The starting design is a nanobody modelled against a helix-turn-helix transcriptional regulator from Mammaliicoccus.

Target sequence: MNKLKELRLENKYTQIKLSEVLNIPKSTYASYEQEHRSLPIKVAIILGDLYGVDWKIFLRNKYAIRTMKYITRTLDLFD

Starting nanobody: QVQLQESGGGLVQAGGSLRLSCAASGSIEDFIRSGWYRQAPGKQRELVAAIFLFGGILYANSVKGRFTISRDNAANTVYLQMNSLKPEDTAVYYCNVNDLGDSGDSVRYWGQGTQVTVSS

Here is the predicted structure of the unmutated complex.
């Protein structure tokens, strides 16, 4: 962490701007930066795309990364 | 592979309007990002507007209030309505979509570009 805040400031975005990109309340985004709420995989994917980084860098456990490959493939099945 | 077909560019007087269209060969609502970039002579390609996976929208500051991005999911088409055009908007406009690849990496697809020229 906090990697989210670091990348946001490097790219000169406000928390409000990110909440617009993610289509979520600003307070929800703020809770991800404060680590009061776990970062959902779908949010990580959008932020990785926005910042041009591998979204998996937001994950703390490398074994969870292998599981994420399966989960990201099923994103088209949600929504 | 995703194929993108752009249309709607042309020559217009300052203050005028144009509407760009980009038809995609896949489901437009499933992409991580769909949007428009532009490149003016001697400048780097820049983001103009994008729609993200959950419907969030981002505009470049230079086009806010004048341009509107939208999509028609049934037609798999993304649009850019450009109003109050200025000579500074002159550029080649590129449709872009980003999707997840099989390995979880982002895969970028680009259209061929359409010229927009705004005369004073």
């Amino acid at each position: 962490m906090n990697k989210l805040k670091e990348l946001r400031l490097e790219n000169k975005y406000t928390q409000i701007k990110l909440s617009e990109v993610l289509n979520i309340p600003k307070s929800t985004y703020a809770s991800y930066e404060q680590e009061h709420r776990s970062l959902p995989i779908k949010v990580a994917i959008i932020l990785g795309d926005l910042y041009g980084v591998d979204w998996k860098i937001f994950l703390r456990n490398k074994y969870a990364i292998r599981t994420m490959k399966y989960i990201t493939r099923t994103l088209d099945l949600f929504d | 592979q995703v194929q993108l077909q752009e249309s709607g560019g042309g020559l217009v007087q300052a203050g005028g309007s144009l509407r760009l269209s980009c038809a995609a060969s896949g489901s437009i609502e499933d992409f991580i990002r769909s949007g428009w970039y532009r490149q003016a002579p001697g400048k780097q390609r820049e983001l103009v507007a994008a729609i993200f996976l959950f419907g969030g929208i981002l505009y470049a500051n230079s086009v806010k209030g004048r341009f509107t991005i939208s999509r028609d999911n049934a037609a798999n088409t993304v649009y850019l309505q450009m109003n109050s055009l200025k000579p500074e908007d002159t550029a080649v406009y590129y449709c872009n979509v980003n999707d997840l690849g099989d390995s979880g990496d982002s895969v970028r697809y680009w259209g061929q570009g359409t010229q927009v020229t705004v005369s004073s």

Numbering runs sequentially along each chain, without an antibody scheme. All structures and binding effects here are computed predictions, not experimental findings.

The binder sits on a largely helical surface. In CDR1, its I32 lies against target I45, I46 and D49, and its R33 forms a salt bridge with that aspartate. In CDR2, F52, L53, F54 and L58 together cover target K17, V21, K42, I46 and L50. In CDR3, N98 hydrogen-bonds to target D49, L100 rests on target I45 and T72, and the G104 backbone bonds to target W55.

Each step makes one edit to the baseline, the best binder design so far.

## Step 1: G56N

How does G56N affect the binder's predicted affinity for the target?

Result: Predicted affinity falls sharply. Binder G56 only grazes target E20, V21 and N23, yet with asparagine the binder cannot be placed reliably. The loop may need glycine's small size or backbone freedom.

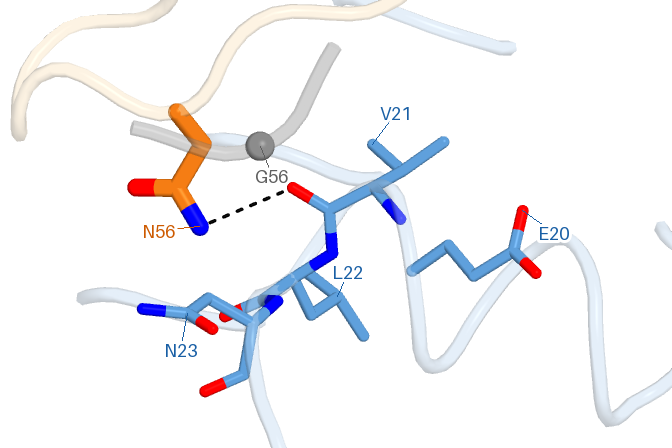
G56N beside target E20, V21, L22 and N23, with the old side chain gray, the new one orange and target residues blue. Each close-up shows one of several predicted models, with close polar atoms joined by dashes; the text follows the consensus of the predictions, so the two can differ.

## Step 2: R33Y

Is the R33Y variant predicted to be the better binder?

Result: No, it is predicted to be far worse. Binder R33 lies against target D49, pairs with its charge and hydrogen-bonds to its backbone. Tyrosine cannot supply that positive charge, which may be why no convincing complex emerges.

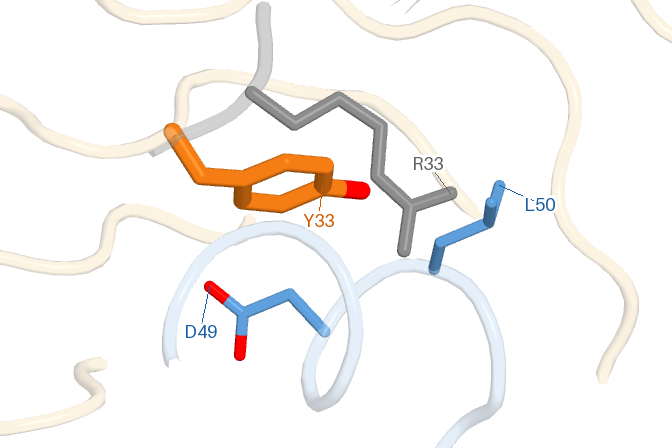
R33Y beside target D49 and L50.

## Step 3: F54D

Does F54D weaken or strengthen the modelled association?

Result: It weakens the modelled association greatly. Binder F54 lies against target K42 and I46, with a backbone hydrogen bond to target N23. The variant has no dependable placement. Aspartate could in principle pair with the lysine, but a charge beside the nonpolar isoleucine is probably costly.

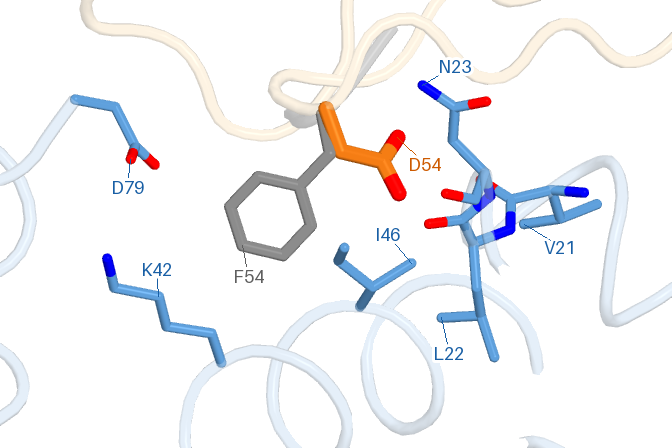
F54D laid onto the earlier design's pose, with target V21, L22, N23, K42, I46 and D79.

## Step 4: F52M

Does F52M make the predicted association less stable?

Result: Yes, it is predicted to be less stable. Binder F52 covers a hydrophobic patch of target V21, I46 and L50, and methionine leaves the binding mode uncertain. A flexible chain may fill this space less well than a flat ring.

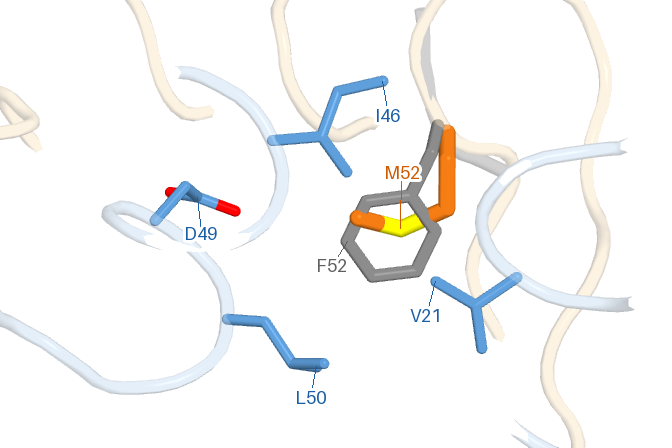
F52M among target V21, I46, D49 and L50.

## Step 5: R33K

Would R33K be a gain or a loss for predicted binding?

Result: Neither, so the baseline keeps arginine. Lysine retains the salt bridge to target D49 but gives up the packing and the backbone hydrogen bond. This suggests that charge is the main contribution here.

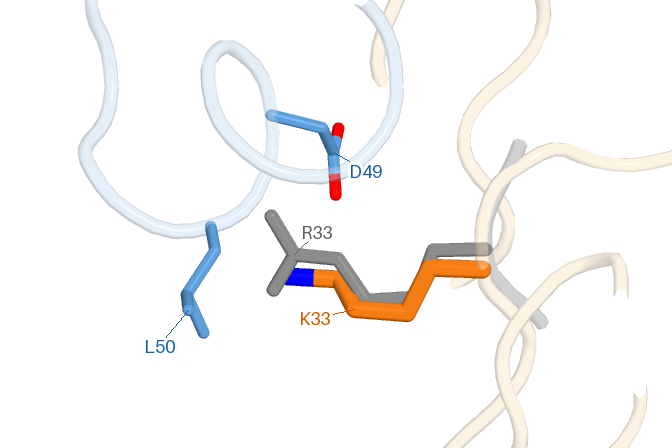
R33K beside target D49 and L50.

## Step 6: G56V

Would you keep the G56V variant or drop it?

Result: Drop it; predicted binding suffers badly. Glycine lightly brushes target E20, V21 and N23, whereas valine yields no trustworthy pose. Polar and nonpolar replacements have now both failed, pointing to a limit of space or backbone shape.

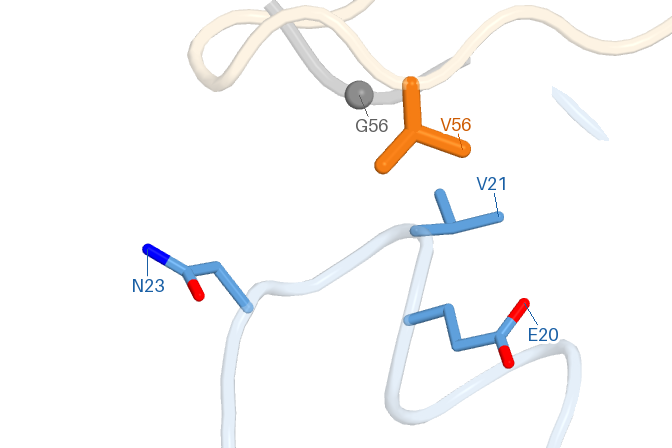
G56V near target E20, V21 and N23.

## Step 7: R33N

What does R33N do to the computed affinity?

Result: Computed affinity decreases steeply, and the binder's position becomes uncertain. Asparagine can form hydrogen bonds, but it is short and neutral. Target D49 appears to need the reach and positive charge that arginine and lysine share.

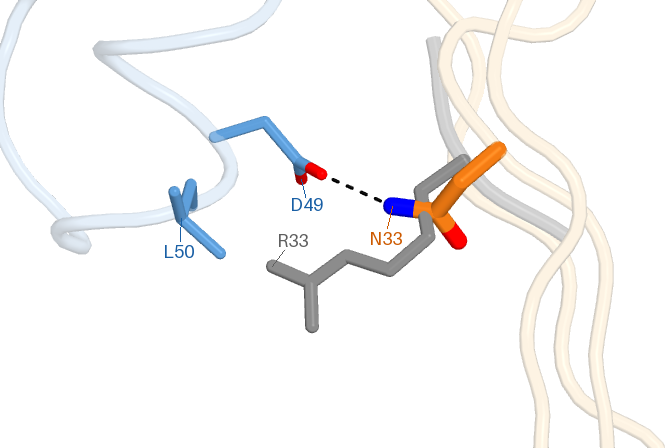
R33N beside target D49 and L50.

## Step 8: G55S

Is G55S predicted to give a better binder?

Result: No, it is predicted to be comparable, and glycine stays. Both residues make only glancing contact with target N23, so a small side chain seems to fit without adding anything.

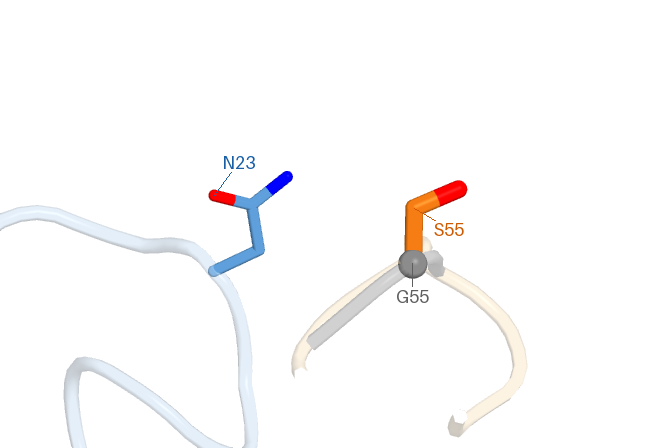
G55S near target N23.

## Step 9: L100Y

Is L100Y expected to weaken or strengthen the association?

Result: It is expected to do neither, and leucine stays. Tyrosine keeps the contact with target I45 and loses the one with target T72, which suggests that the latter matters little.

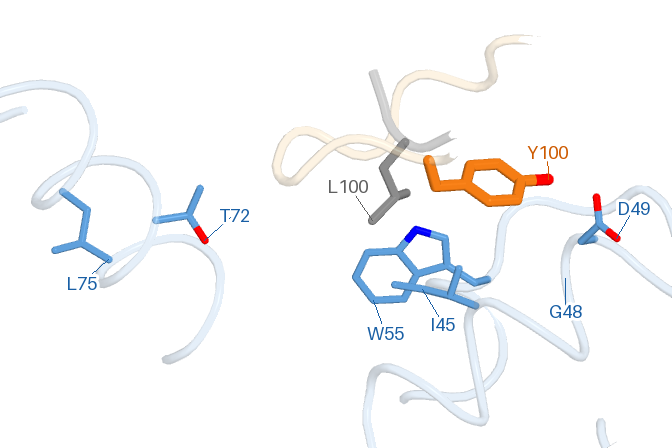
L100Y among target I45, G48, D49, W55, T72 and L75.

## Step 10: G55P

Does G55P make the modelled complex less stable?

Result: Yes, it is predicted to be much less stable, with no well-defined pose. Glycine's faint contact with target N23 does not explain this. Since serine is tolerated, proline's constrained backbone probably distorts the CDR2 turn.

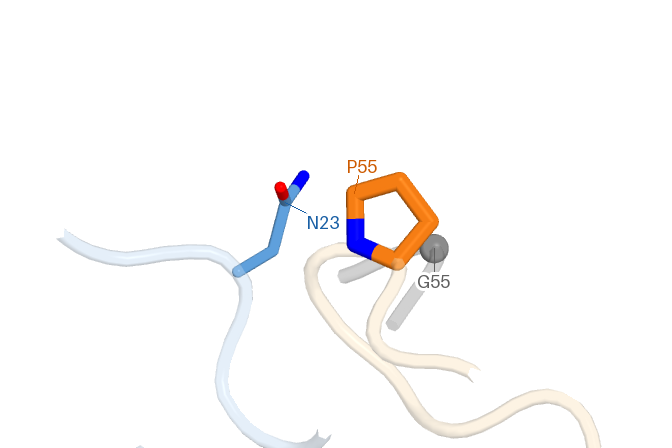
G55P laid onto the earlier design's pose, near target N23.

## Step 11: F52L

Would F52L be a predicted gain or loss for binding?

Result: A large predicted loss. Without the ring against target V21, I46 and L50, the binder cannot be positioned with confidence. Leucine and methionine are both hydrophobic, so phenylalanine's size and shape seem to matter too.

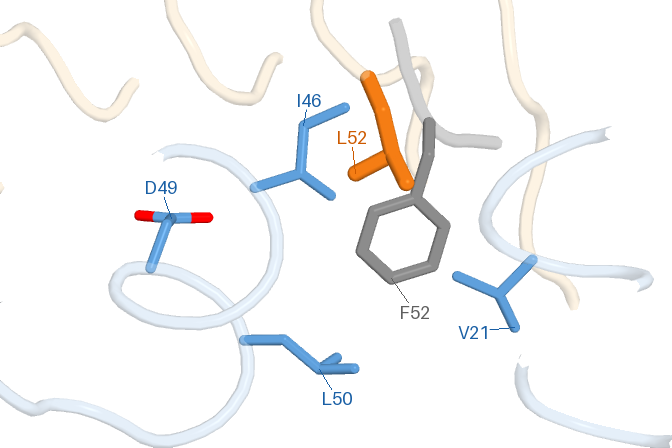
F52L among target V21, I46, D49 and L50.

## Step 12: D105R

Would you keep D105R or drop it?

Result: Keep it; predicted binding improves greatly, and this becomes the baseline. Binder D105 scarcely reaches target K56, whereas arginine lies along target V53 and D54 and hydrogen-bonds to the backbone of target G52.

Its neighbours engage as well. The backbone of binder S103 bonds to target K56, binder G104 now pairs backbone to backbone with target W55, and binder S106 meets target D49. A long, positive side chain near an acidic residue plausibly helps seat this whole stretch of CDR3.

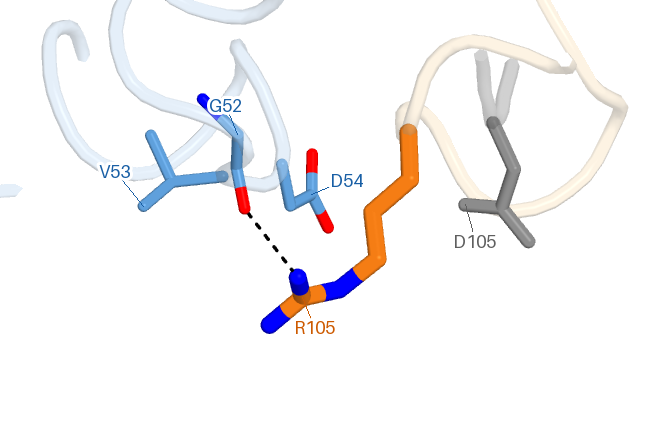
D105R with target G52, V53 and D54, the old binder laid onto the new pose.

## Step 13: N98R

What effect does N98R have on predicted affinity?

Result: Predicted affinity drops far below the baseline's. Arginine trades asparagine's hydrogen bond to target D49 for a salt bridge, but binder R33 loses its packing against that aspartate and binder F52 loses target L50. A second arginine may crowd a site that is already well served.

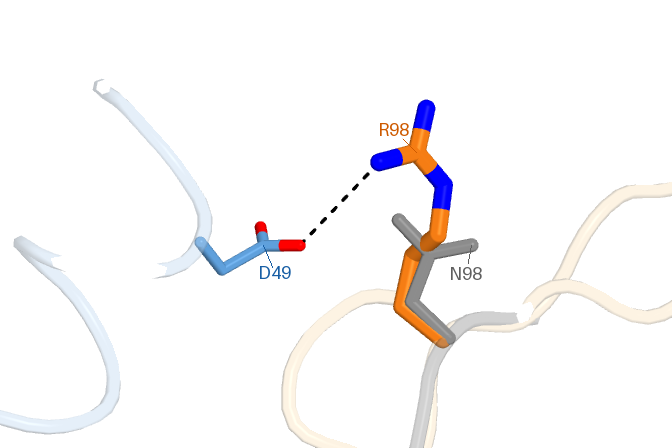
N98R with target D49, the old binder laid onto the new pose.

## Step 14: I57T

Is the I57T variant predicted to bind better?

Result: Yes, it is predicted to be better, and it joins D105R in the baseline. Isoleucine hardly meets target E20, while threonine makes a backbone-to-backbone hydrogen bond with it, although binder F52 loses contact with target L50. Because the bond uses main-chain atoms, threonine probably helps indirectly, through the loop's position.

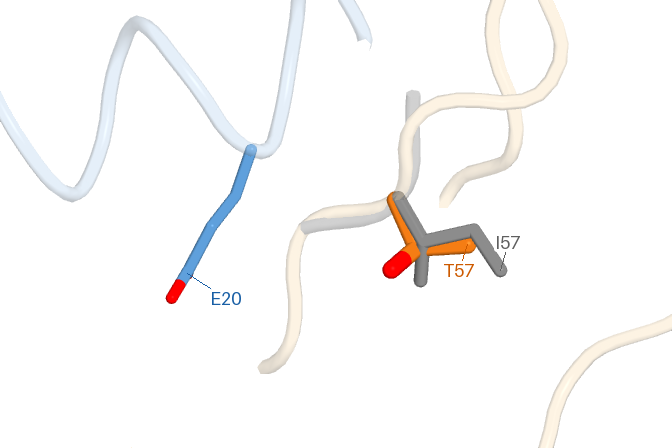
I57T with target E20, the old binder laid onto the new pose.

## Step 15: L100F

Does L100F weaken or strengthen the computed association?

Result: It does neither, so leucine remains. In this baseline, binder L100 touches target I45 and W55, and phenylalanine keeps only the first. As with tyrosine, a ring brings no evident advantage.

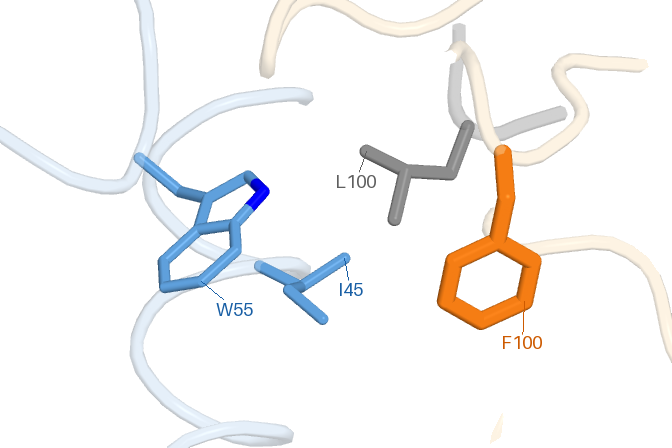
L100F beside target I45 and W55.

## Step 16: F54N

Does F54N make the predicted association less stable?

Result: No, predicted stability is about the same, and the edit is not carried forward. Asparagine keeps the backbone bond to target N23 and the contact with target I46. It loses target K42, which binder L53 picks up, and adds a hydrogen bond to the backbone of target L22. These changes may offset each other.

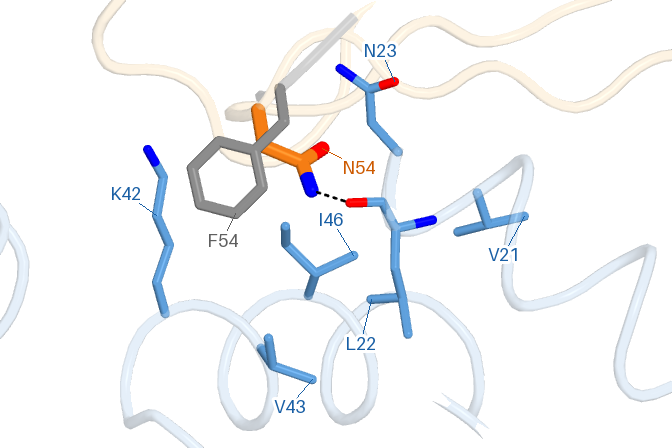
F54N among target V21, L22, N23, K42, V43 and I46.

## Step 17: T57K

Would T57K be a gain or a loss for modelled binding?

Result: Neither one, and threonine stays. Lysine loses the backbone bond and only skims target E20 and V21, while binder F52 regains target L50. One contact may compensate for the other.

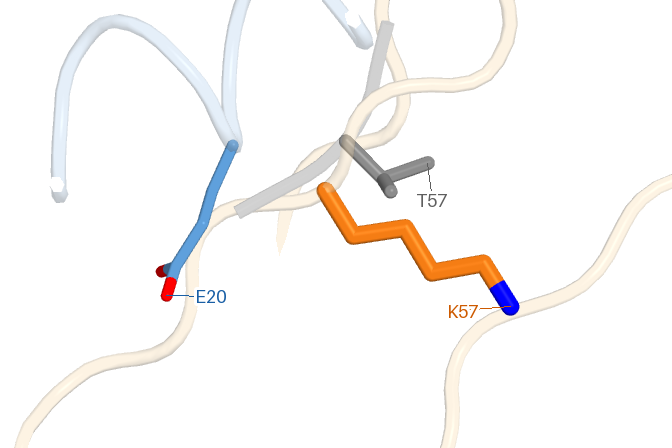
T57K near target E20.

## Step 18: F54L

Would you keep the F54L variant or drop it?

Result: Keep it; predicted binding improves, and F54L enters the baseline. Leucine preserves the backbone bond to target N23 and the packing against target K42 and I46, and binder L53 now also reaches that lysine. A smaller nonpolar side chain may let both binder residues settle against it.

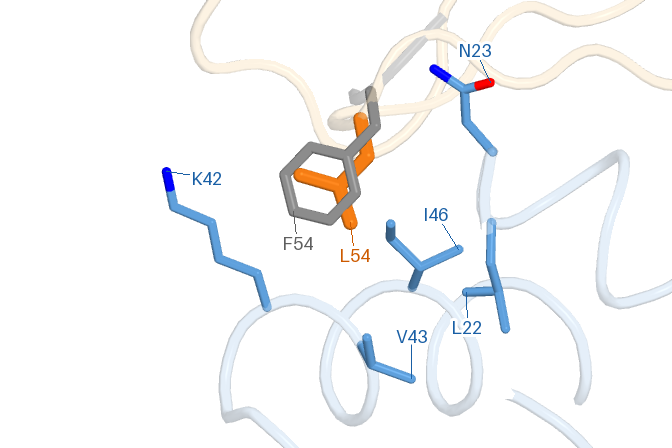
F54L among target L22, N23, K42, V43 and I46.

## Step 19: L53G

How does L53G change the predicted affinity?

Result: Predicted affinity decreases, so leucine stays. Glycine gives up nearly all contact with target K42 and I46. Binder R33 also loses its packing against target D49, and binder T57 its bond to target E20, suggesting that the leucine steadies the wider interface.

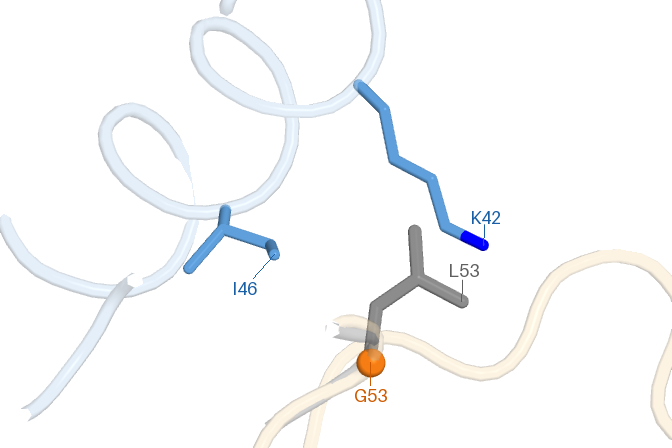
L53G beside target K42 and I46.

## What the predictions favor

The best design carries F54L, I57T and D105R. It has a confidently modelled interface and is predicted to bind far better than the start.

Final nanobody: QVQLQESGGGLVQAGGSLRLSCAASGSIEDFIRSGWYRQAPGKQRELVAAIFLLGGTLYANSVKGRFTISRDNAANTVYLQMNSLKPEDTAVYYCNVNDLGDSGRSVRYWGQGTQVTVSS

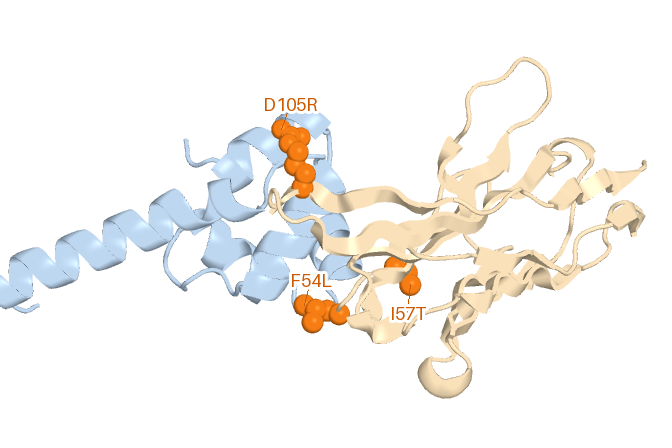
The final complex, with the target pale blue, the binder pale orange and the side chains changed by F54L, I57T and D105R as orange spheres.

Around target D49, the predictions favor a long, positive side chain at binder position 33, either arginine or lysine, supported by the small, polar N98. Over target V21, K42, I46 and L50, they favor phenylalanine at binder position 52, which again touches target L50 in the final model, and leucines at 53 and 54. Threonine at binder position 57 suits the backbone of target E20, though lysine fares similarly. The largest predicted gain comes from arginine at binder position 105, with CDR3 lying along target G52 to K56. Binder position 100 accepts leucine or an aromatic ring against target I45.

In the binder, the predictions argue against losing the charge at 33, swapping the ring at 52 for methionine or leucine, removing the side chain at 53, and introducing aspartate at 54 or arginine at 98. They also favor leaving the CDR2 turn compact, with glycine or serine rather than proline at 55, and glycine at 56.